# Fitting a helical minibinder to an AraC-type DNA-binding protein

The target surface covered by the binder ran from a loop bearing threonine, isoleucine, valine and proline onto a helix bearing leucine, tyrosine and glutamate, with other charged side chains nearby. It belonged to an AraC-type DNA-binding protein from Chitinophaga sp. CF418, and the sequence used may represent a single domain.

Target sequence: MELIEITSGTMVGFQSGFVHPDLKILRKLNHLVEIHFKENKAEAFYSEQLGISIKVLNKFLRTYKNTTLHKYIQNRVHAEAISLLIGTIVPIKLIAYELGYSDPAYFNRKFLKREQCTPRNFRGKNSLLK

Starting sequence of the 63-residue minibinder: QEEEEEEREMYIYLRILVRVARRLKKEGSEKSRRFIFSLFSDFARKFGPEPKEARKAYKEIFS

The predicted pose of the binder on its target:
Amino acid sequence: MELIEITSGTMVGFQSGFVHPDLKILRKLNHLVEIHFKENKAEAFYSEQLGISIKVLNKFLRTYKNTTLHKYIQNRVHAEAISLLIGTIVPIKLIAYELGYSDPAYFNRKFLKREQCTPRNFRGKNSLLK
Amino acid sequence: QEEEEEEREMYIYLRILVRVARRLKKEGSEKSRRFIFSLFSDFARKFGPEPKEARKAYKEIFS
């Protein structure tokens, strides 16, 4: 298999069948985040599970994904928030709890800061349910 | 078609409701119990006198 030139965030592994050790770490991190992002947003949790310091993880993520561990986790949480807002009728307070927030008002403020509109308005404009 | 979409929407809502309710029950506070009750009440208000699954889940959580 040949790489189709530049893969977003994957700058190594142009050889067929070779998987760079850094890509294995990123795959493990992605797997852990997928399993745990709703219940654990702490960088330390992921660092401990991987046996890799937060500093080293941030270096990998900056190099390959142009992000930090904190942002990587928060981006996954936000992507799920959007998915639930546009693809379901789940009440916004319940979405906040599903995503692991104990305070729906905090979820609303974070969402507003990122999207420049409230979750309610975002749903009204973008829902895929008609 | 429309009924299938409503049923899918209801099932997704119920699945998330039950998951959150079970998590909140582990906290064991009176505030959590009142909130769980309100979640099931809101669900019943939207979908009518509950599907069997909702009633079973509520009883299991509070039994």
């Amino acid at each position: 298999m040949e790489l189709i030139e530049i893969t977003s965030g994957t700058m190594v592994g142009f050889q067929s069948g070779f998987v760079h050790p850094d890509l294995k770490i990123l795959r493990k991190l992605n797997h852990l985040v997928e399993i745990h992002f709703k219940e654990n947003k702490a960088e330390a949790f992921y660092s401990e599970q991987l046996g890799i310091s937060i500093k080293v993880l941030n270096k990998f993520l900056r190099t390959y994904k142009n992000t930090t561990l904190h942002k990587y986790i928060q981006n996954r949480v936000h992507a799920e928030a959007i998915s639930l807002l546009i693809g379901t009728i789940v009440p916004i307070k319940l979405i906040a709890y599903e995503l692991g927030y104990s305070d729906p008002a905090y979820f609303n403020r974070k969402f507003l800061k990122r999207e420049q509109c409230t979750p309610r308005n975002f749903r009204g404009k973008n829902s895929l349910l008609k | 078609q429309e009924e299938e979409e409503e049923e899918r929407e209801m099932y997704i809502y119920l699945r998330i409701l039950v998951r959150v309710a079970r998590r909140l029950k582990k906290e064991g506070s009176e505030k959590s119990r009142r909130f769980i009750f309100s979640l099931f009440s809101d669900f019943a208000r939207k979908f009518g006198p509950e599907p069997k699954e909702a009633r079973k889940a509520y009883k299991e959580i509070f039994s």

All structures and effects on binding described here were predicted by computation, and none was measured at the bench.

Two binder helices faced the target. On the first, Glu9, Ile12 and Tyr13 lay along the target loop around Ile89, while Ile16, Arg19, Val20, Arg23 and Leu24 covered the target's Leu94, Tyr97 and Glu98. From the second, Phe35, Leu39 and Phe47 reached target Tyr97, Leu94 and Ile89, respectively. Each mutant was made from, and compared with, the best design up to that point, called the working design.

## The first helix and the target loop

The first mutant combined Glu9 to Gly with Arg19 to Tyr and gave a large predicted loss in binding. Binder Glu9 had rested against target Ile89 and Leu129, and binder Arg19 had formed a salt bridge with target Glu98, despite lying near the positive charge of target Lys38. The mutant could not be placed reliably on the target, so its contacts were unknown. Glycine tends to destabilize helices and tyrosine cannot form arginine's salt bridge, so either edit could have been responsible. Neither was kept.

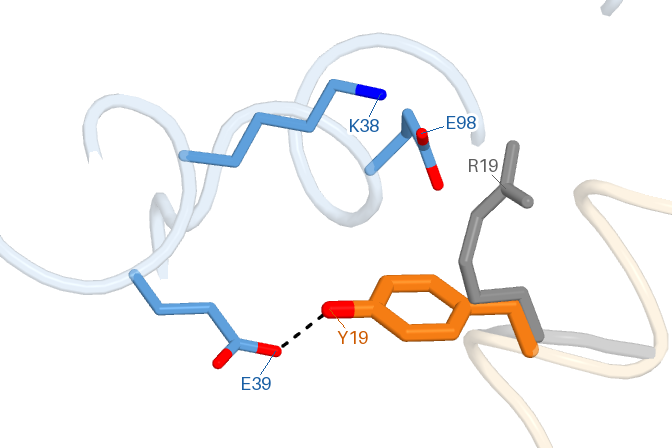
Arg19 to Tyr is shown near target Lys38, Glu39 and Glu98, with the old side chain in gray, the new one in orange and target residues in blue. Here and below, any dashes link polar atoms that lie close in one sampled model; the description keeps to bonds found in a majority of the models.

Glu9 to Gln, made alone, was predicted to improve binding greatly. The glutamine preserved the packing against target Ile89 and Leu129, added packing against Thr88, and formed hydrogen bonds to the target backbone at Gly87 and Ile89. Glutamine is about the size of glutamate, but its neutral amide can donate hydrogen bonds to backbone carbonyls, which a charged carboxylate cannot. That difference probably suited the loop. This mutant became the working design.

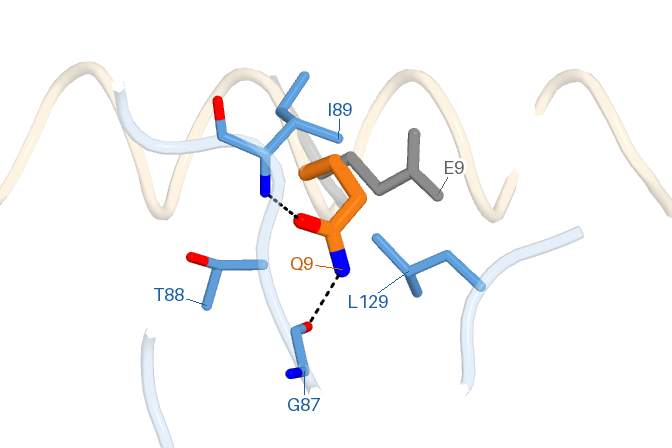
Glu9 to Gln is shown with target Gly87, Thr88, Ile89 and Leu129.

Pairing Tyr13 to Arg with Asp42 to Glu was predicted to be strongly deleterious. In the working design, binder Tyr13 lay against target Pro91 and Leu94, whereas Asp42, on the second binder helix, had no consistent partner. No dependable model of the mutant complex emerged. Putting a charge in place of an aromatic ring on a nonpolar patch was a plausible cause, although the edits were not separated. Both were discarded.

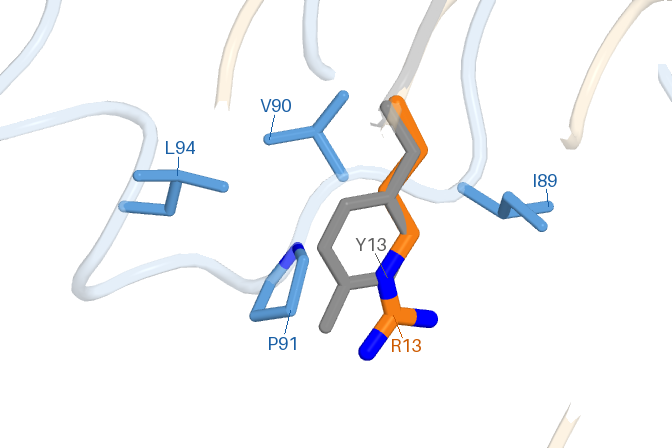
Tyr13 to Arg appears beside target Ile89, Val90, Pro91 and Leu94.

Tyr13 to Trp, together with Phe37 to Lys, produced a predicted gain. The tryptophan packed against target Ile89 and Pro91, where the tyrosine had met Pro91 and Leu94. Position 37, on the second binder helix, made no lasting contact with either side chain. The contacts suggested that the broad indole ring fitted the nonpolar loop well, but a contribution from Lys37 could not be excluded. Both edits joined Gln9 in the working design.

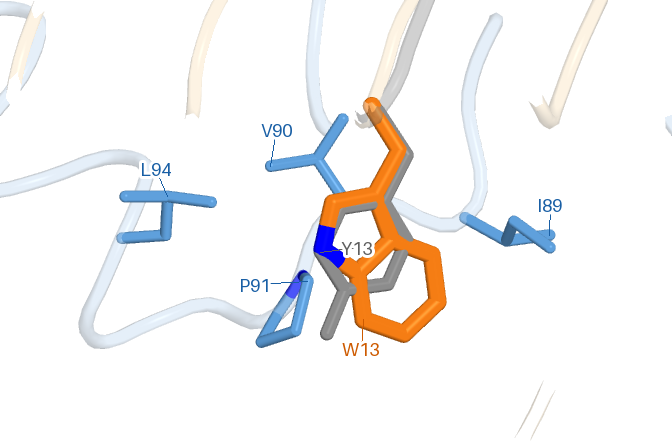
Tyr13 to Trp is drawn with target Ile89, Val90, Pro91 and Leu94.

## Around target Tyr97 and Glu98

Arg23 to Lys, farther along the first helix, was predicted to be neutral. Both side chains formed a hydrogen bond to the backbone of target Tyr97. The lysine also made a salt bridge with target Glu39, and binder Leu24 came against target Tyr97. These added contacts brought no evident benefit, and Arg23 stayed.

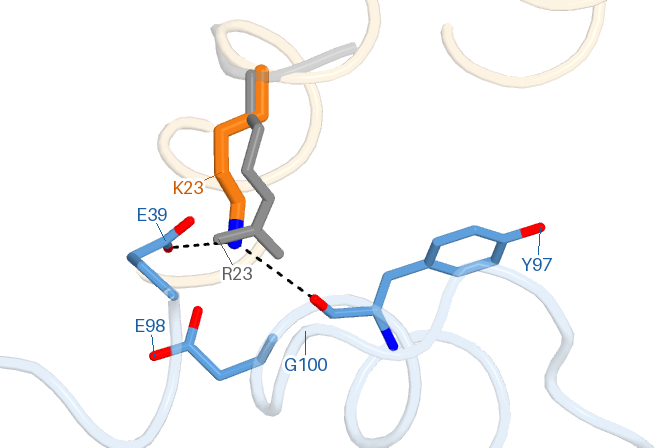
Arg23 to Lys is shown among target Glu39, Tyr97, Glu98 and Gly100.

A mutant carrying Arg19 to Phe and Phe47 to Tyr was predicted to impair binding severely. Binder Phe19 only grazed target Glu39 and Glu98, and its position no longer supplied a salt bridge. Binder position 47 brushed target Ile89 with either ring, while binder Leu24 gained contact with target Tyr97. The lost charge pair was the likelier explanation, since both mutants with an aromatic residue at position 19 fared badly, but each also carried a second edit. The working design was unchanged.

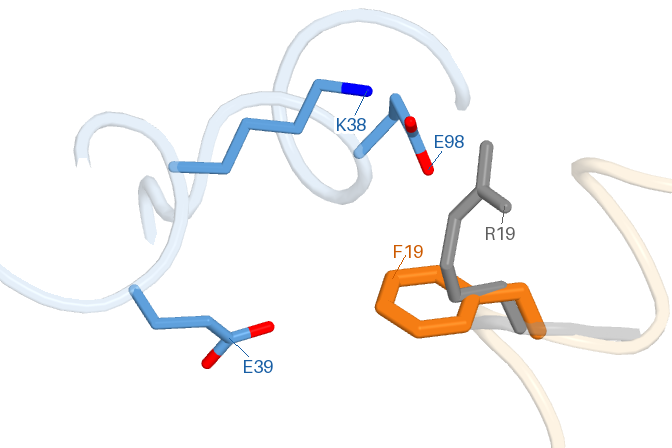
Arg19 to Phe appears with target Lys38, Glu39 and Glu98.

Phe35 to Ile, on the second helix, was predicted to be beneficial. Isoleucine packed against target Tyr97 as phenylalanine had, and the new contacts arose nearby. Binder Ser38 gained a hydrogen bond to target Lys93, and binder Leu39 gained packing against target Lys93 and Tyr97. The smaller side chain may have let this helix settle more closely on the target, an example of how an edit can act through its neighbors. Ile35 was carried forward.

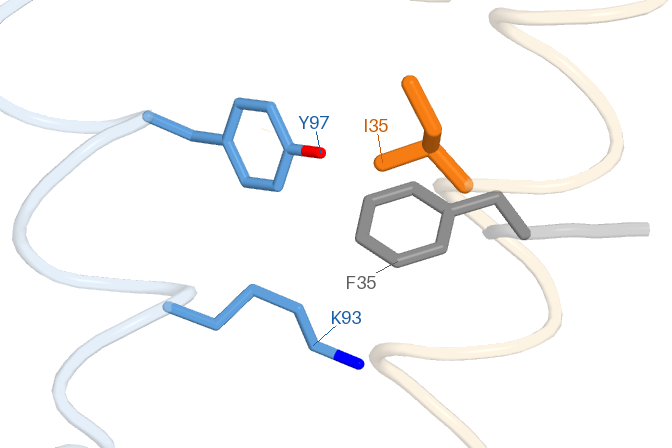
Phe35 to Ile is drawn beside target Lys93 and Tyr97.

## The rim and center of the interface

Lys46 to Tyr left predicted binding about the same. This second-helix lysine had only skimmed target Ile89, and the tyrosine made fuller contact with it. The extra packing may have mattered little because binder Gln9 and Trp13 already covered part of that residue. The edit was not adopted.

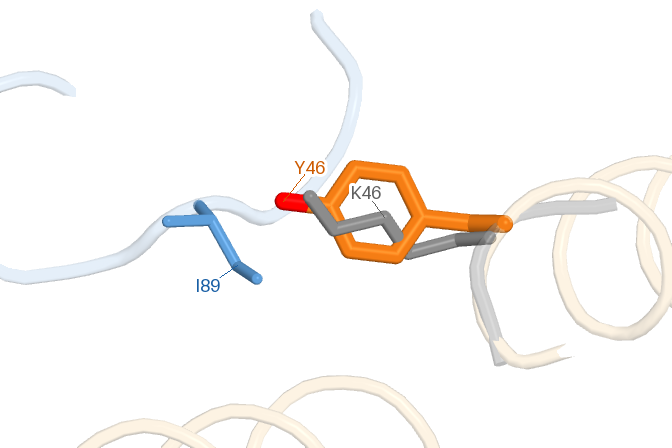
Lys46 to Tyr is shown next to target Ile89.

Shortening Ile16 to Val, in the middle of the first helix, was predicted to be neutral. Valine retained the contacts with target Leu94 and Glu98 and added one with Val90, while binder Leu39 lost its contact with target Lys93. Either branched nonpolar side chain appeared adequate here, and Ile16 was retained.

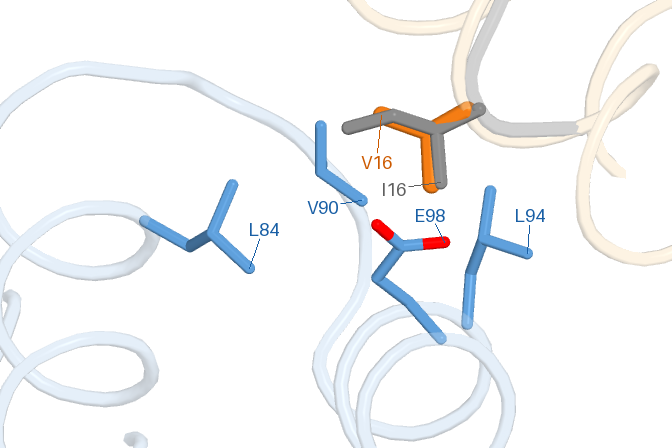
Ile16 to Val appears among target Leu84, Val90, Leu94 and Glu98.

Glu27 to Gln brought neither a predicted gain nor a predicted loss, and was set aside. This position, late in the first helix, had no regular contact with the target before or after the edit. The same substitution had mattered greatly at binder position 9, presumably because the amide there had target backbone within reach.

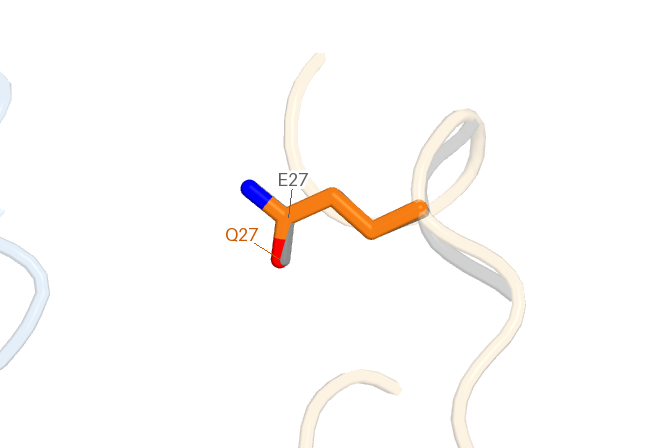
Glu27 to Gln is shown with no target residue near enough to be drawn.

Arg23 to Asn was predicted to have little effect on binding. In the model of the current working design, binder Arg23 lay against target Glu39, formed salt bridges with Glu39 and Glu98, and donated hydrogen bonds to the target backbone at Tyr97 and Glu98. Asparagine maintained none of these, so the contacts did not explain the outcome. One possibility was that exposed polar interactions barely repaid the cost of displacing water. Arg23 remained.

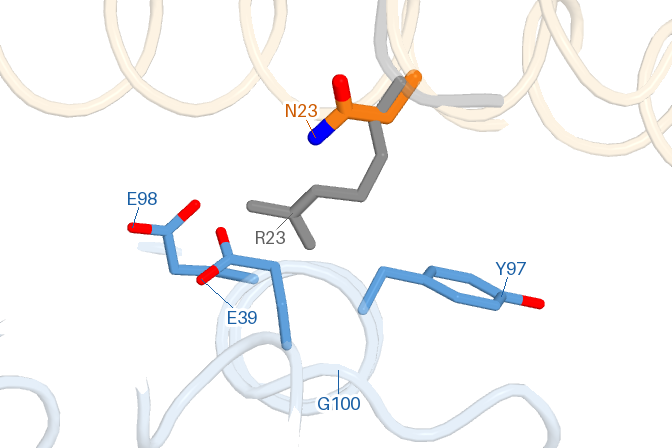
Arg23 to Asn is drawn with target Glu39, Tyr97, Glu98 and Gly100.

## Nonpolar side chains on the two binder helices

Enlarging Leu39 to Trp was predicted to impair binding. The leucine had packed against target Lys93, Leu94 and Tyr97, and the tryptophan kept only the latter two. Target Lys93 also lost its hydrogen bond with binder Ser38 and a salt bridge that it made with binder Asp42 in the working design, although binder Leu24 gained contact with target Tyr97. The bulky indole may have disturbed the seating of the second helix. The mutant was dropped.

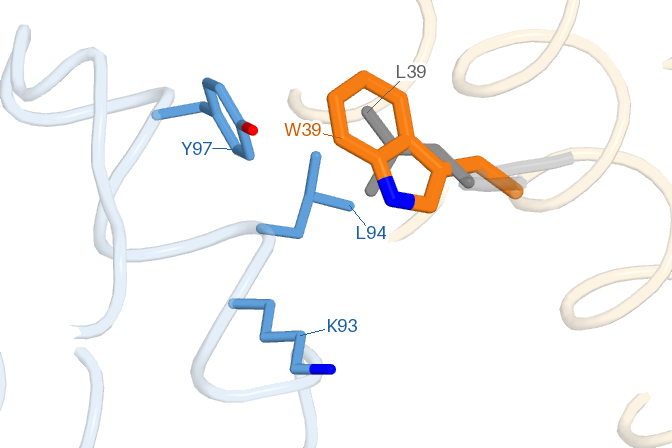
Leu39 to Trp is shown against target Lys93, Leu94 and Tyr97.

With Ile12 to Thr, on the first helix, predicted binding was essentially unchanged. Both side chains rested on target Thr88, suggesting that this contact could accept a smaller and more polar partner. The working design kept Ile12.

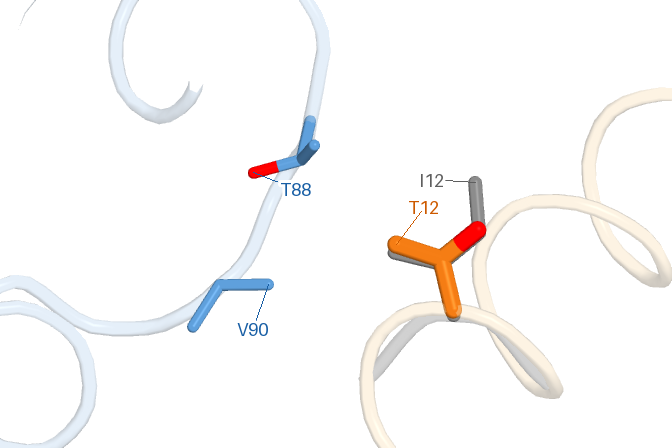
Ile12 to Thr appears beside target Thr88 and Val90.

Trimming Val20 to Ala was predicted to be neutral. The valine had reached target Leu94, Tyr97 and Glu98 from the first helix, whereas alanine reached only Tyr97. Binder Leu24 came into contact with that same tyrosine and may have offset the lost packing. The edit was not carried forward.

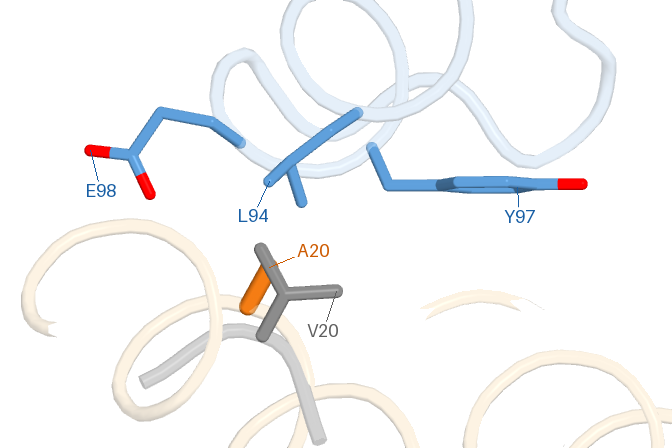
Val20 to Ala is drawn with target Leu94, Tyr97 and Glu98.

Ile12 to Met made no appreciable difference to predicted binding and was not kept. Methionine lay against target Thr88, just as isoleucine and threonine had. Three side chains of different length, branching and polarity thus behaved alike, which implied that this position had no strict shape requirement.

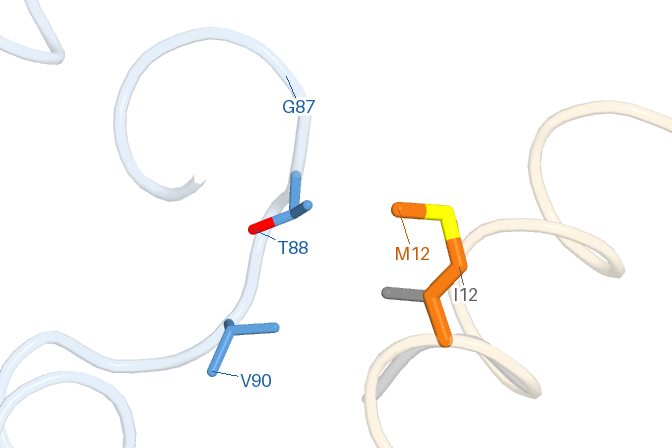
Ile12 to Met is shown near target Gly87, Thr88 and Val90.

The double mutant Trp13 to Phe and Leu39 to Phe was predicted to be neutral overall. Binder Phe13 met target Pro91 and Leu94 instead of Ile89 and Pro91, while binder Lys46 and Phe47 took up packing against target Ile89. Binder Phe39 preserved the leucine's contacts with target Lys93, Leu94 and Tyr97, and binder Leu24 also reached Tyr97.

The polar links from binder Ser38 and Asp42 to target Lys93 disappeared, as they had with Trp39. Their loss alone was therefore a doubtful explanation for that earlier result, and the greater bulk of tryptophan may have mattered more. Opposing effects of the two phenylalanines could also have canceled. Neither edit was retained.

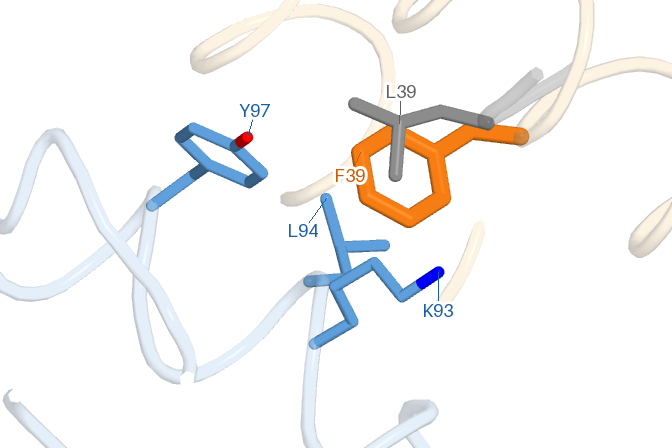
Leu39 to Phe appears with target Lys93, Leu94 and Tyr97.

## The flanks beside target Tyr97 and Ile89

Arg23 to Lys, now made in a design containing Ile35, was again predicted to be neutral. Lysine held the salt bridge with target Glu39 but gave up the arginine's other interactions, including those with target Tyr97 and Glu98. As with asparagine, the result suggested that this polar network contributed little net benefit. Arg23 was left in place.

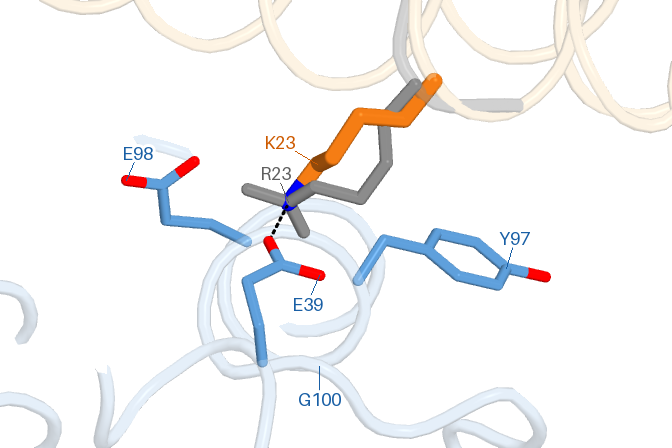
Arg23 to Lys is drawn near target Glu39, Tyr97, Glu98 and Gly100.

Changing Ile35 to Val left predicted binding much as it was. Valine continued to pack against target Tyr97, consistent with the idea that a compact aliphatic side chain suited this part of the second helix better than the original ring. Ile35 stayed in the working design.

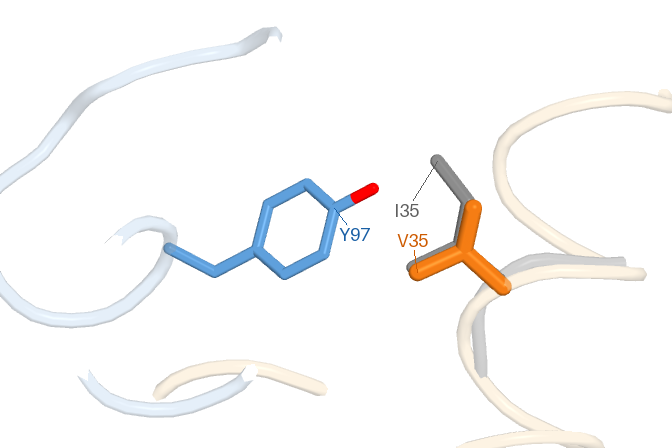
Ile35 to Val is shown beside target Tyr97.

For Lys46 to Val, the predicted effect was neutral. The lysine's glancing contact with target Ile89 was lost, and valine found no steady replacement. Since neither adding packing with tyrosine nor removing it with valine had mattered, this binder position appeared peripheral. The edit was not taken up.

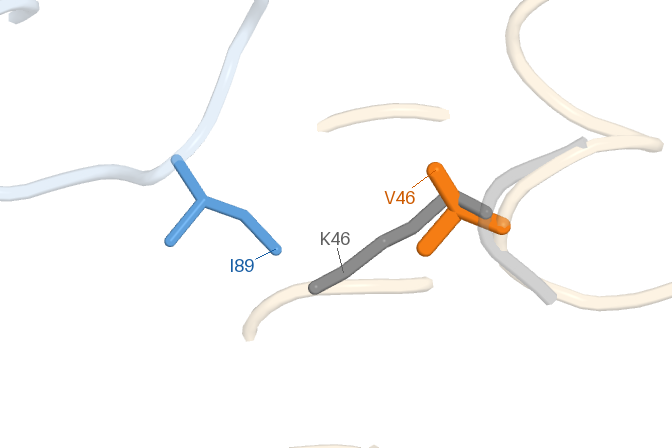
Lys46 to Val appears with target Ile89.

## The interface as a whole

The best design overall carried Glu9 to Gln, Tyr13 to Trp, Phe35 to Ile and Phe37 to Lys. It showed a large predicted gain over the starting design, and its interface was modelled with confidence.

Final sequence: QEEEEEERQMYIWLRILVRVARRLKKEGSEKSRRIIKSLFSDFARKFGPEPKEARKAYKEIFS

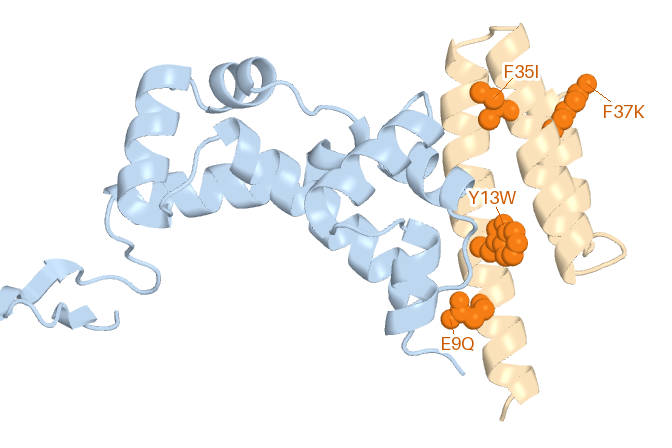
The whole final complex is shown with the target in pale blue, the binder in pale orange and the side chains that differ from the start as orange spheres.

At the target loop, the predictions favored glutamine at binder position 9, where a neutral amide could form hydrogen bonds to the backbone of target Gly87 and Ile89. This was the largest predicted gain traced to a single edit. Beside it, they favored an aromatic ring at binder position 13 over target Pro91. Tryptophan was the ring retained, although it was never tested apart from Lys37.

Along the target helix, the predictions favored nonpolar side chains of modest size over Leu94 and Tyr97: isoleucine or valine at binder positions 16 and 35, valine or alanine at 20, and leucine at 39, where phenylalanine was also tolerated in a double mutant. They supported keeping binder Arg19 opposite target Glu98, on the evidence of paired edits. Binder Ser38 and Asp42 gave target Lys93 polar partners but were not always needed, and binder positions 12, 23, 27 and 46 accepted every replacement tried.

The predictions argued against phenylalanine at binder position 35 and tryptophan at 39. Less certainly, because these edits never came alone, they also argued against glycine at 9, arginine at 13 and an aromatic ring in place of the positive charge at 19.